# Editing a minibinder against an HTH cro/C1-type domain-containing protein

Target, an HTH cro/C1-type domain-containing protein: MYPRIRDLREDADLTQSQMAHVLNVSQTTYSRYESGALDIPSAALIALAKFHHTSVDYLLGLTSNPAPYEP

Starting minibinder: PTLFERLAEAALQEAMAFMFGYIQKNPDDPGLDDKAYAKGDGLMAAFAARHPNMSPEDKKTVIRAQSRLDDFIDEAVKRARQ

Predicted complex (target, then binder):
């Protein structure tokens, strides 16, 4: 269960179908990522962090700071 | 809730009822998940089309209702295949 991933998608006015296209996965796969029924691969987490301009740590609830990490 | 929120909730409940019947009729279709999501998207898109002057807040209401419909579809497909 990853409530920040759903919140960011909804705040961007995107459906699960649209977000699945961004990640190049089926909506079935994306729905399972969001619910926690399927582990999110690291490549998908990185893509989500880049798309939403945030960090993987923020997506997973490990920090309250939504800002992306700078190199 | 606002008037639009009540309308969106009614549309969601109607879509859930339709999707339940749709899913129950096709339990052996190997493409059921993706077809059901597409049908659900169409129902919510038809609702949105009937409300062409949605505010930004109204659009959020619709997208959240869409998320709830997607969750319902996922569960209904899982149960139909049990």
């Amino acid at each position: 269960m990853y409530p920040r991933i759903r919140d960011l998608r909804e705040d961007a006015d995107l459906t699960q179908s649209q977000m699945a296209h961004v990640l190049n996965v089926s909506q079935t796969t994306y729905s399972r990522y969001e619910s926690g029924a399927l582990d999110i691969p690291s490549a998908a987490l990185i893509a989500l962090a880049k798309f939403h301009h945030t960090s993987v740590d923020y997506l997973l609830g490990l920090t309250s700071n939504p800002a992306p990490y700078e190199p | 809730p606002t008037l639009f929120e009540r309308l969106a909730e009614a549309a969601l409940q109607e879509a859930m009822a339709f999707m339940f019947g749709y899913i129950q009729k096709n339990p052996d279709d190997p493409g059921l998940d993706d077809k059901a999501y597409a049908k659900g998207d169409g129902l919510m898109a038809a609702f949105a089309a009937r409300h062409p002057n949605m505010s930004p807040e109204d659009k959020k209401t619709v997208i959240r209702a869409q998320s709830r419909l997607d969750d319902f579809i996922d569960e209904a497909v899982k149960r139909a295949r049990q």

All structures and outcomes here are computed predictions, and none has been checked by experiment.

## Mutant 1

What does S67Y+D70S do on the binder's third helix?

Result: The modelled interaction gets much weaker, and the starting design remains the incumbent. Binder Ser67 hydrogen-bonds to target Arg9 and Glu10, while binder Asp70 rests against target Gln16 and hydrogen-bonds to Gln27. The mutant cannot be placed reliably. Tyrosine may be too bulky, or serine too short.

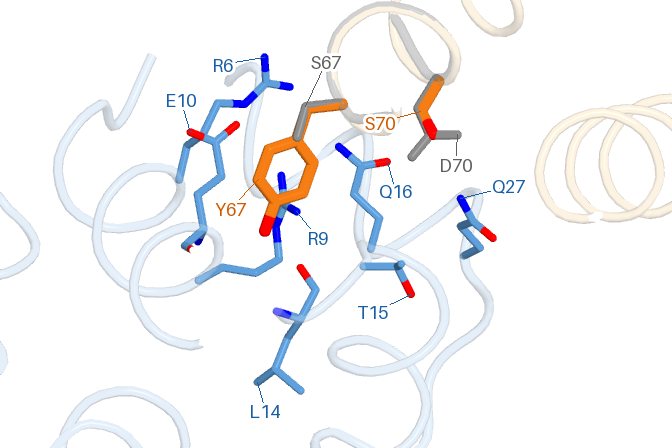
S67Y+D70S laid onto the earlier pose near target Arg9, Glu10, Gln16 and Gln27, with old side chains gray, new ones orange and target residues blue. Here and below, any dashes link polar atoms that lie close in one sampled model; some don't hold up in repeat predictions, and the text doesn't count them.

## Mutant 2

How about two hydrophobic replacements, D41L+S67W?

Result: The pair is predicted to be very harmful and is dropped. Binder Asp41, on the second helix, only grazes target Ser17 and Gln27, whereas tryptophan at 67 removes a hydrogen-bonding hydroxyl and adds a large ring. Crowding is plausible, but no dependable complex emerges to confirm it.

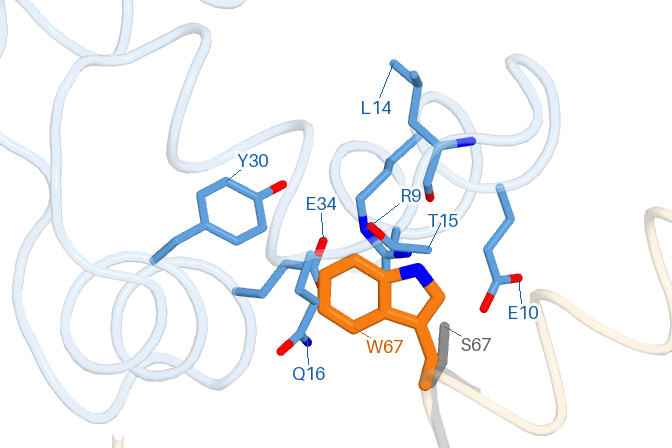
S67W overlaid on the earlier pose beside target Arg9, Glu10 and Gln16.

## Mutant 3

What happens when D34N+K60E+R64L changes three charges?

Result: The modelled interaction weakens sharply, so the incumbent stays. On the third helix, binder Lys60 forms a salt bridge with target Asp13 and a hydrogen bond to the backbone of Asp11, and binder Arg64 pairs with target Glu10. Losing both positive charges beside this acidic patch could explain the uncertain docking. However, binder Asp34, which hydrogen-bonds to target Thr28 from the second helix, changes too.

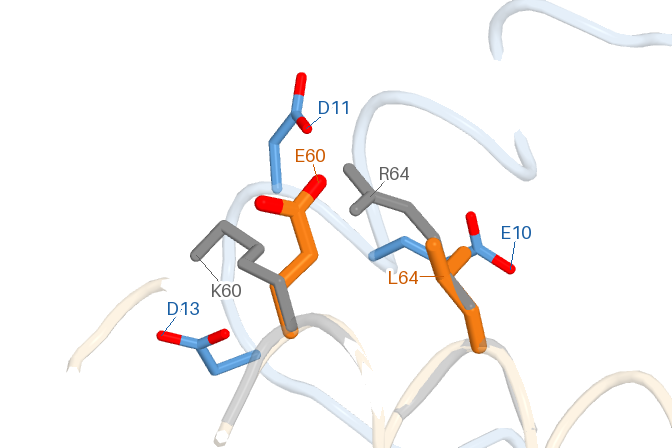
K60E+R64L superimposed on the earlier pose, facing target Glu10, Asp11 and Asp13.

## Mutant 4

Does D41N alone make a difference?

Result: The edit is predicted to be helpful, and this mutant becomes the incumbent. Where aspartate only brushed the target, binder Asn41 hydrogen-bonds to target Gln27. Asparagine is similar in size, but its neutral amide can donate as well as accept hydrogen bonds, which probably suits a glutamine partner.

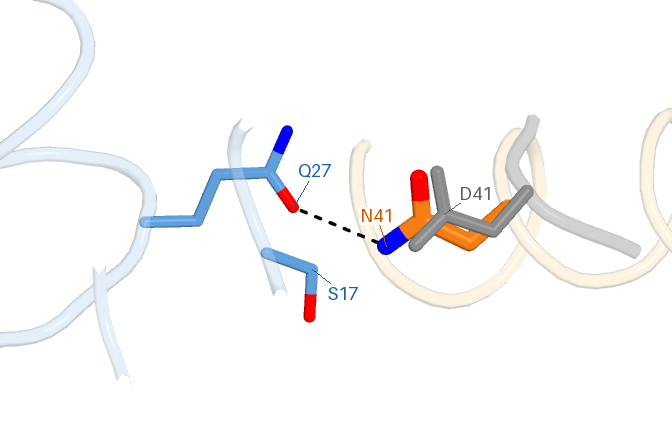
D41N beside target Ser17 and Gln27.

## Mutant 5

What follows from adding a negative charge with S67D?

Result: The modelled interaction gets weaker, and the edit is discarded. Binder Asp67 trades serine's hydrogen bonds for a salt bridge with target Arg9, but also lies against the negative target Glu10. Binder Lys60 loses some contact with target Asp11 as well. A neutral hydroxyl can serve two oppositely charged neighbours, whereas a carboxylate probably repels one while attracting the other.

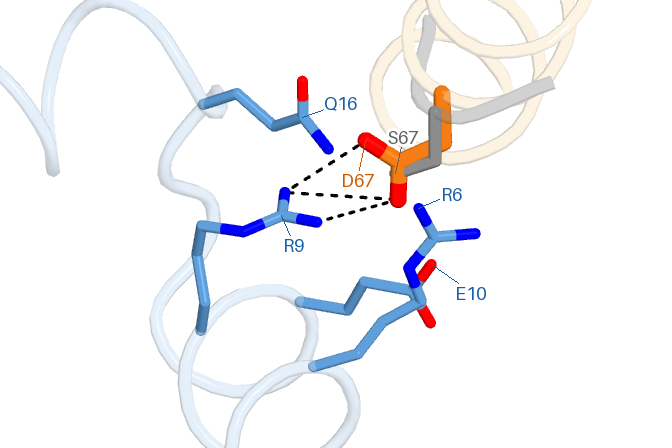
S67D among target Arg6, Arg9, Glu10 and Gln16.

## Mutant 6

How does that aspartate fare in the combination D33P+S67D?

Result: Together the edits are predicted to be severely harmful, and neither is kept. In the incumbent, binder Asp33 on the second helix touches target Thr28 and forms a salt bridge with Arg32. Proline cannot make that bridge, and Asp67 is already unfavorable alone. With no trustworthy placement, the contacts cannot explain the size of the loss.

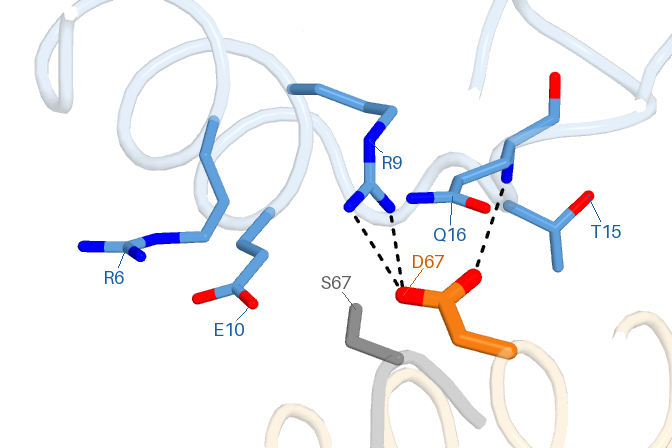
S67D near target Arg9, Glu10 and Gln16.

## Mutant 7

What if one side chain grows and another shrinks, in Y37W+S67A?

Result: The incumbent stands, since the modelled interaction becomes far weaker. Binder Tyr37, on the second helix, lies across target Gln27 and Thr28 and hydrogen-bonds to Ser31. The mutant's docking is unresolved, and tryptophan may fit that surface poorly. Alanine at 67 is unlikely to crowd anything, but it lacks serine's hydroxyl, so small size may not be enough there.

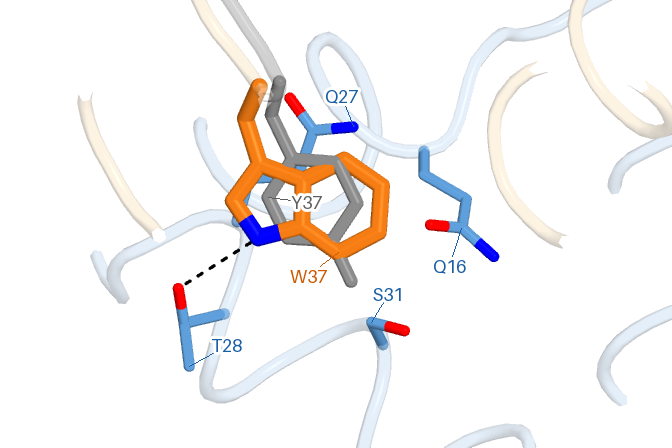
Y37W next to target Gln27, Thr28 and Ser31.

## Mutant 8

What comes of I63D+S67M, both on the third helix?

Result: These edits are predicted to be highly harmful and are set aside. Binder Ile63 nestles against target Glu10, Asp13 and Leu14, so aspartate would bring a negative charge toward two others. Methionine meanwhile cannot reproduce Ser67's hydrogen bonds. Either could be why the model finds no convincing arrangement.

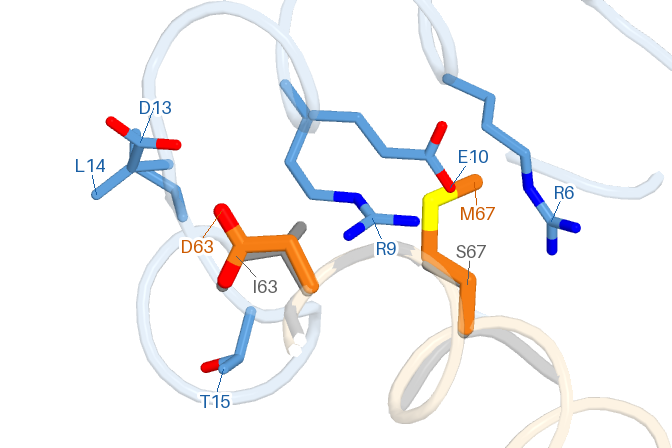
I63D+S67M laid onto the earlier pose by target Arg9, Glu10, Asp13 and Leu14.

## Mutant 9

What about M16K+Y37F+D74M, one edit on each helix?

Result: The modelled interaction gets stronger, and all three edits enter the new incumbent. Binder Met74 reaches target Ser31, Arg32 and Ser35, where aspartate made no lasting contact. Binder Phe37 gives up the hydrogen bond to target Ser31 but lies against it, along with Gln27 and Thr28. Binder residue 16 has no persistent contact before or after, and binder Ile63 slips off target Leu14. Methionine's long, flexible side chain may supply useful packing, though no edit is isolated.

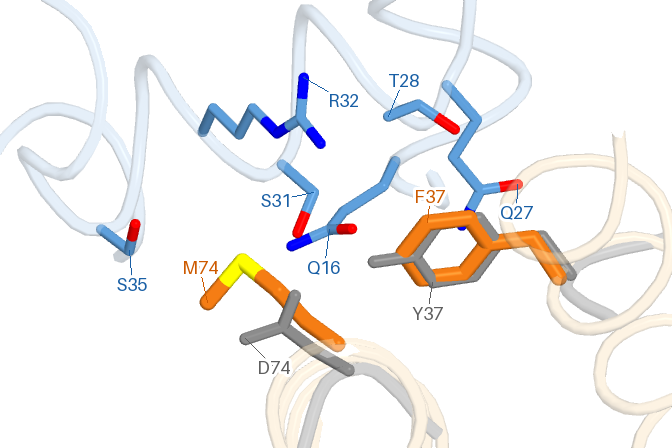
Y37F+D74M along target Gln27, Thr28, Ser31, Arg32 and Ser35.

## Mutant 10

What is the effect of replacing adjacent lysines with K59N+K60L?

Result: A much weaker modelled interaction leaves the incumbent in place. Binder Lys59 only skims target Asp13, but Lys60 supplies the salt bridge to it and the hydrogen bond to target Asp11. Leucine's side chain can make neither, so it is the likelier reason the binder has no clear position.

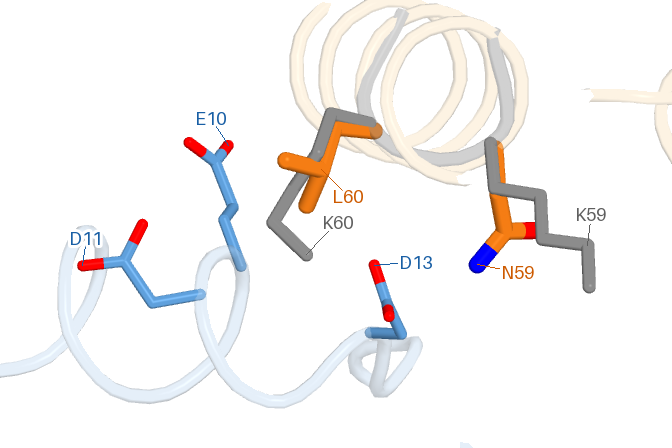
K59N+K60L overlaid on the earlier pose near target Glu10, Asp11 and Asp13.

## Mutant 11

What does an aromatic ring do in I63Y?

Result: On its own, this edit is predicted to be very harmful, and it is rejected. Binder Ile63 sits against target Glu10 and Asp13, while the tyrosine mutant yields no reliable complex. The site seems to suit isoleucine's compact, branched shape better than a long, flat ring.

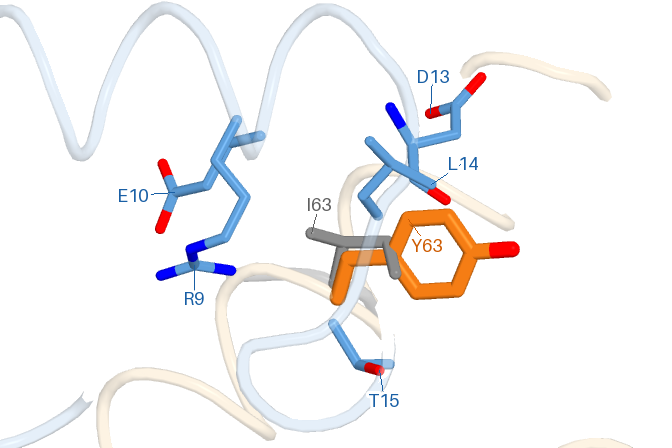
I63Y superimposed on the earlier pose beside target Glu10, Asp13 and Leu14.

## Mutant 12

Where does F37Y+Q66E+S67D lead?

Result: The modelled interaction gets weaker, so the incumbent holds. Binder Tyr37 regains its hydrogen bond to target Ser31, and binder Glu66 meets target Thr15 more fully than glutamine did. Binder Asp67 touches target Arg6 and pairs with Arg9, but lies near the like charges of target Glu10 and Glu34. Binder Lys60 exchanges packing against target Asp11 for a hydrogen bond to the Glu10 backbone, and binder Arg81 approaches the positive target Arg32. Repulsion may outweigh the added bonds, consistent with S67D alone.

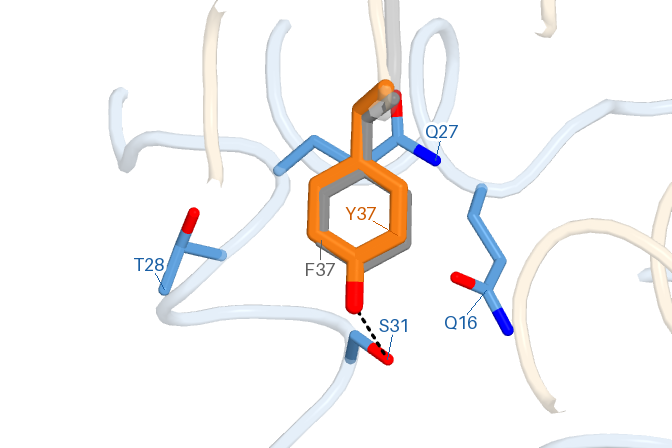
F37Y by target Gln27, Thr28 and Ser31.

## Mutant 13

How do smaller side chains fare in D34S+F37L?

Result: They are predicted to be strongly harmful and go no further. Binder Asp34 hydrogen-bonds to target Thr28, including its backbone, and binder Phe37 covers target Gln27, Thr28 and Ser31. Serine has less reach and leucine lacks a flat face, so either might loosen the second helix, although the mutant's placement is too uncertain to tell.

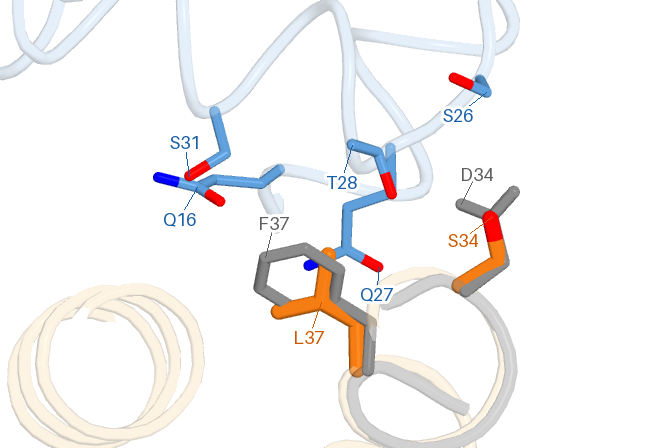
D34S+F37L laid onto the earlier pose near target Gln27, Thr28 and Ser31.

## Mutant 14

What does K60I+D70S bring?

Result: The modelled interaction is far weaker, and the incumbent is unchanged. Isoleucine removes binder Lys60's charge beside target Asp11 and Asp13, while serine may fall short of binder Asp70's partners, target Gln16 and Gln27. No credible docking remains, and the two effects cannot be separated.

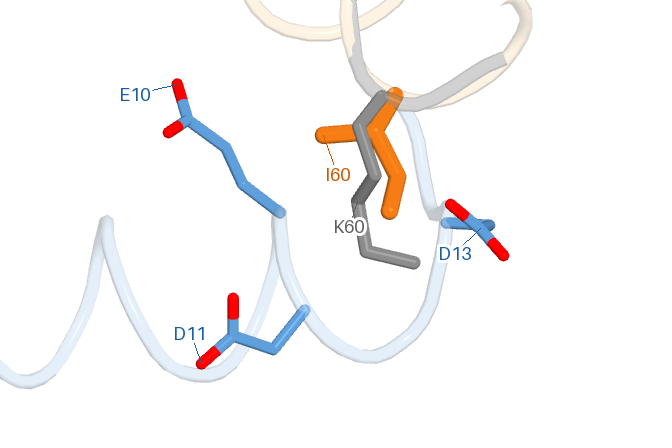
K60I overlaid on the earlier pose, facing target Glu10, Asp11 and Asp13.

## Mutant 15

What happens with D33P+K39L on the second helix?

Result: This pair is predicted to be helpful and is carried into the new incumbent. Binder Pro33 keeps contact with target Thr28 but loses the salt bridge to Arg32, and binder residue 39 makes no stable contact as lysine or leucine. Binder Ile63 regains target Leu14, while binder Phe37 leaves target Ser31. These contacts do not clearly explain the gain. Proline can evidently be accommodated here, so the loss in mutant 6 probably depended on its pairing with Asp67.

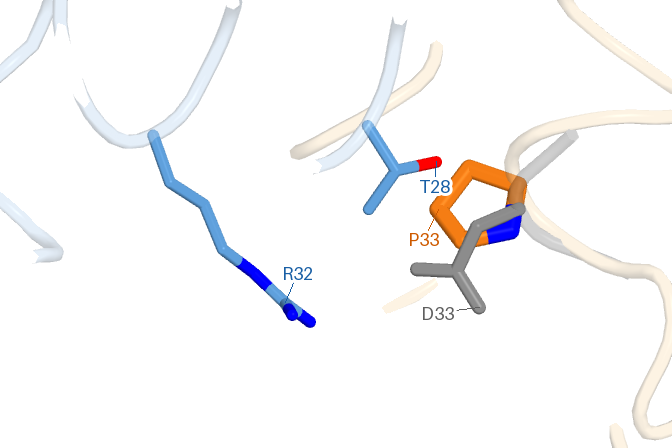
D33P beside target Thr28 and Arg32.

## Mutant 16

What does the single edit D70T do?

Result: It makes the modelled interaction much weaker and is not retained. Binder Asp70 lies against target Gln16 and hydrogen-bonds to Gln27, but with threonine the complex is no longer well defined. A short hydroxyl side chain apparently cannot replace the carboxylate, which also fits both mutants containing D70S.

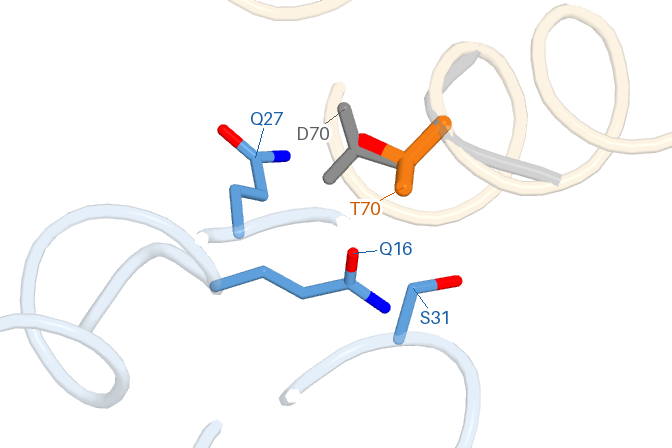
D70T superimposed on the earlier pose near target Gln16, Gln27 and Ser31.

## Mutant 17

How does D34N+K59Y+I63V compare?

Result: The combination is predicted to be very harmful, so the incumbent remains. Asparagine may disturb binder Asp34's hydrogen bonds to target Thr28, and valine offers less surface than binder Ile63 to target Glu10, Asp13 and Leu14. Tyrosine adds bulk where binder Lys59 just reaches target Asp13. Without a reliable placement, no single edit can be blamed.

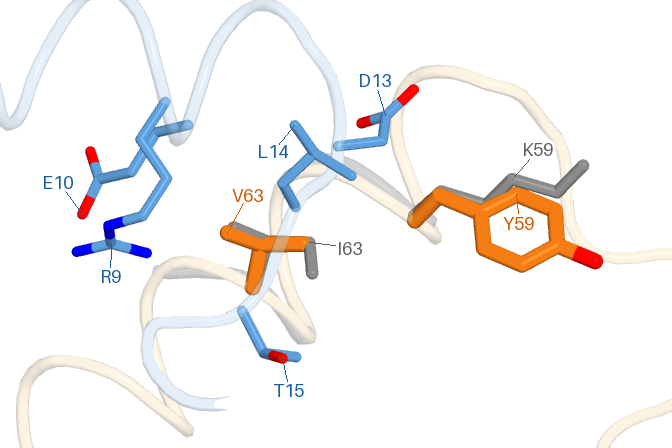
K59Y+I63V laid onto the earlier pose by target Glu10, Asp13 and Leu14.

## What the target wants from a binder

The best design is mutant 15, carrying M16K+D33P+Y37F+K39L+D41N+D74M, and its modelled interaction is much stronger than the starting design's.

Final sequence: PTLFERLAEAALQEAKAFMFGYIQKNPDDPGLPDKAFALGNGLMAAFAARHPNMSPEDKKTVIRAQSRLDDFIMEAVKRARQ

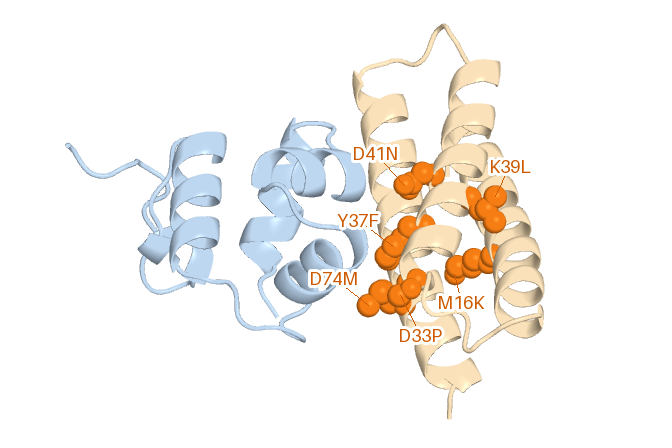
The final complex, with the target pale blue, the binder pale orange and side chains that differ from the start as orange spheres.

On the binder's third helix, the predictions favor charges that complement the target: Lys60 for target Asp11 and Asp13, Arg64 for target Glu10, and Asp71, never edited, for target Arg6. They also favor branched, hydrophobic Ile63 against target Glu10, Asp13 and Leu14, small, neutral Ser67 bonding to target Arg9 and Glu10, and the carboxylate of Asp70 by target Gln16 and Gln27. Binder Met74 adds packing against target Ser31.

On the second helix, they favor Asp34 hydrogen-bonding to target Thr28 with Pro33 alongside, an aromatic Phe37 over target Gln27 and Thr28, and the amide of Asn41 bonding to target Gln27.

The clearest things to avoid, each predicted to be harmful alone, are aspartate at binder position 67, tyrosine at 63 and threonine at 70. Replacing binder Asp34 or Lys60, or putting anything else at 67, also looks unfavorable, though that evidence comes from combined edits.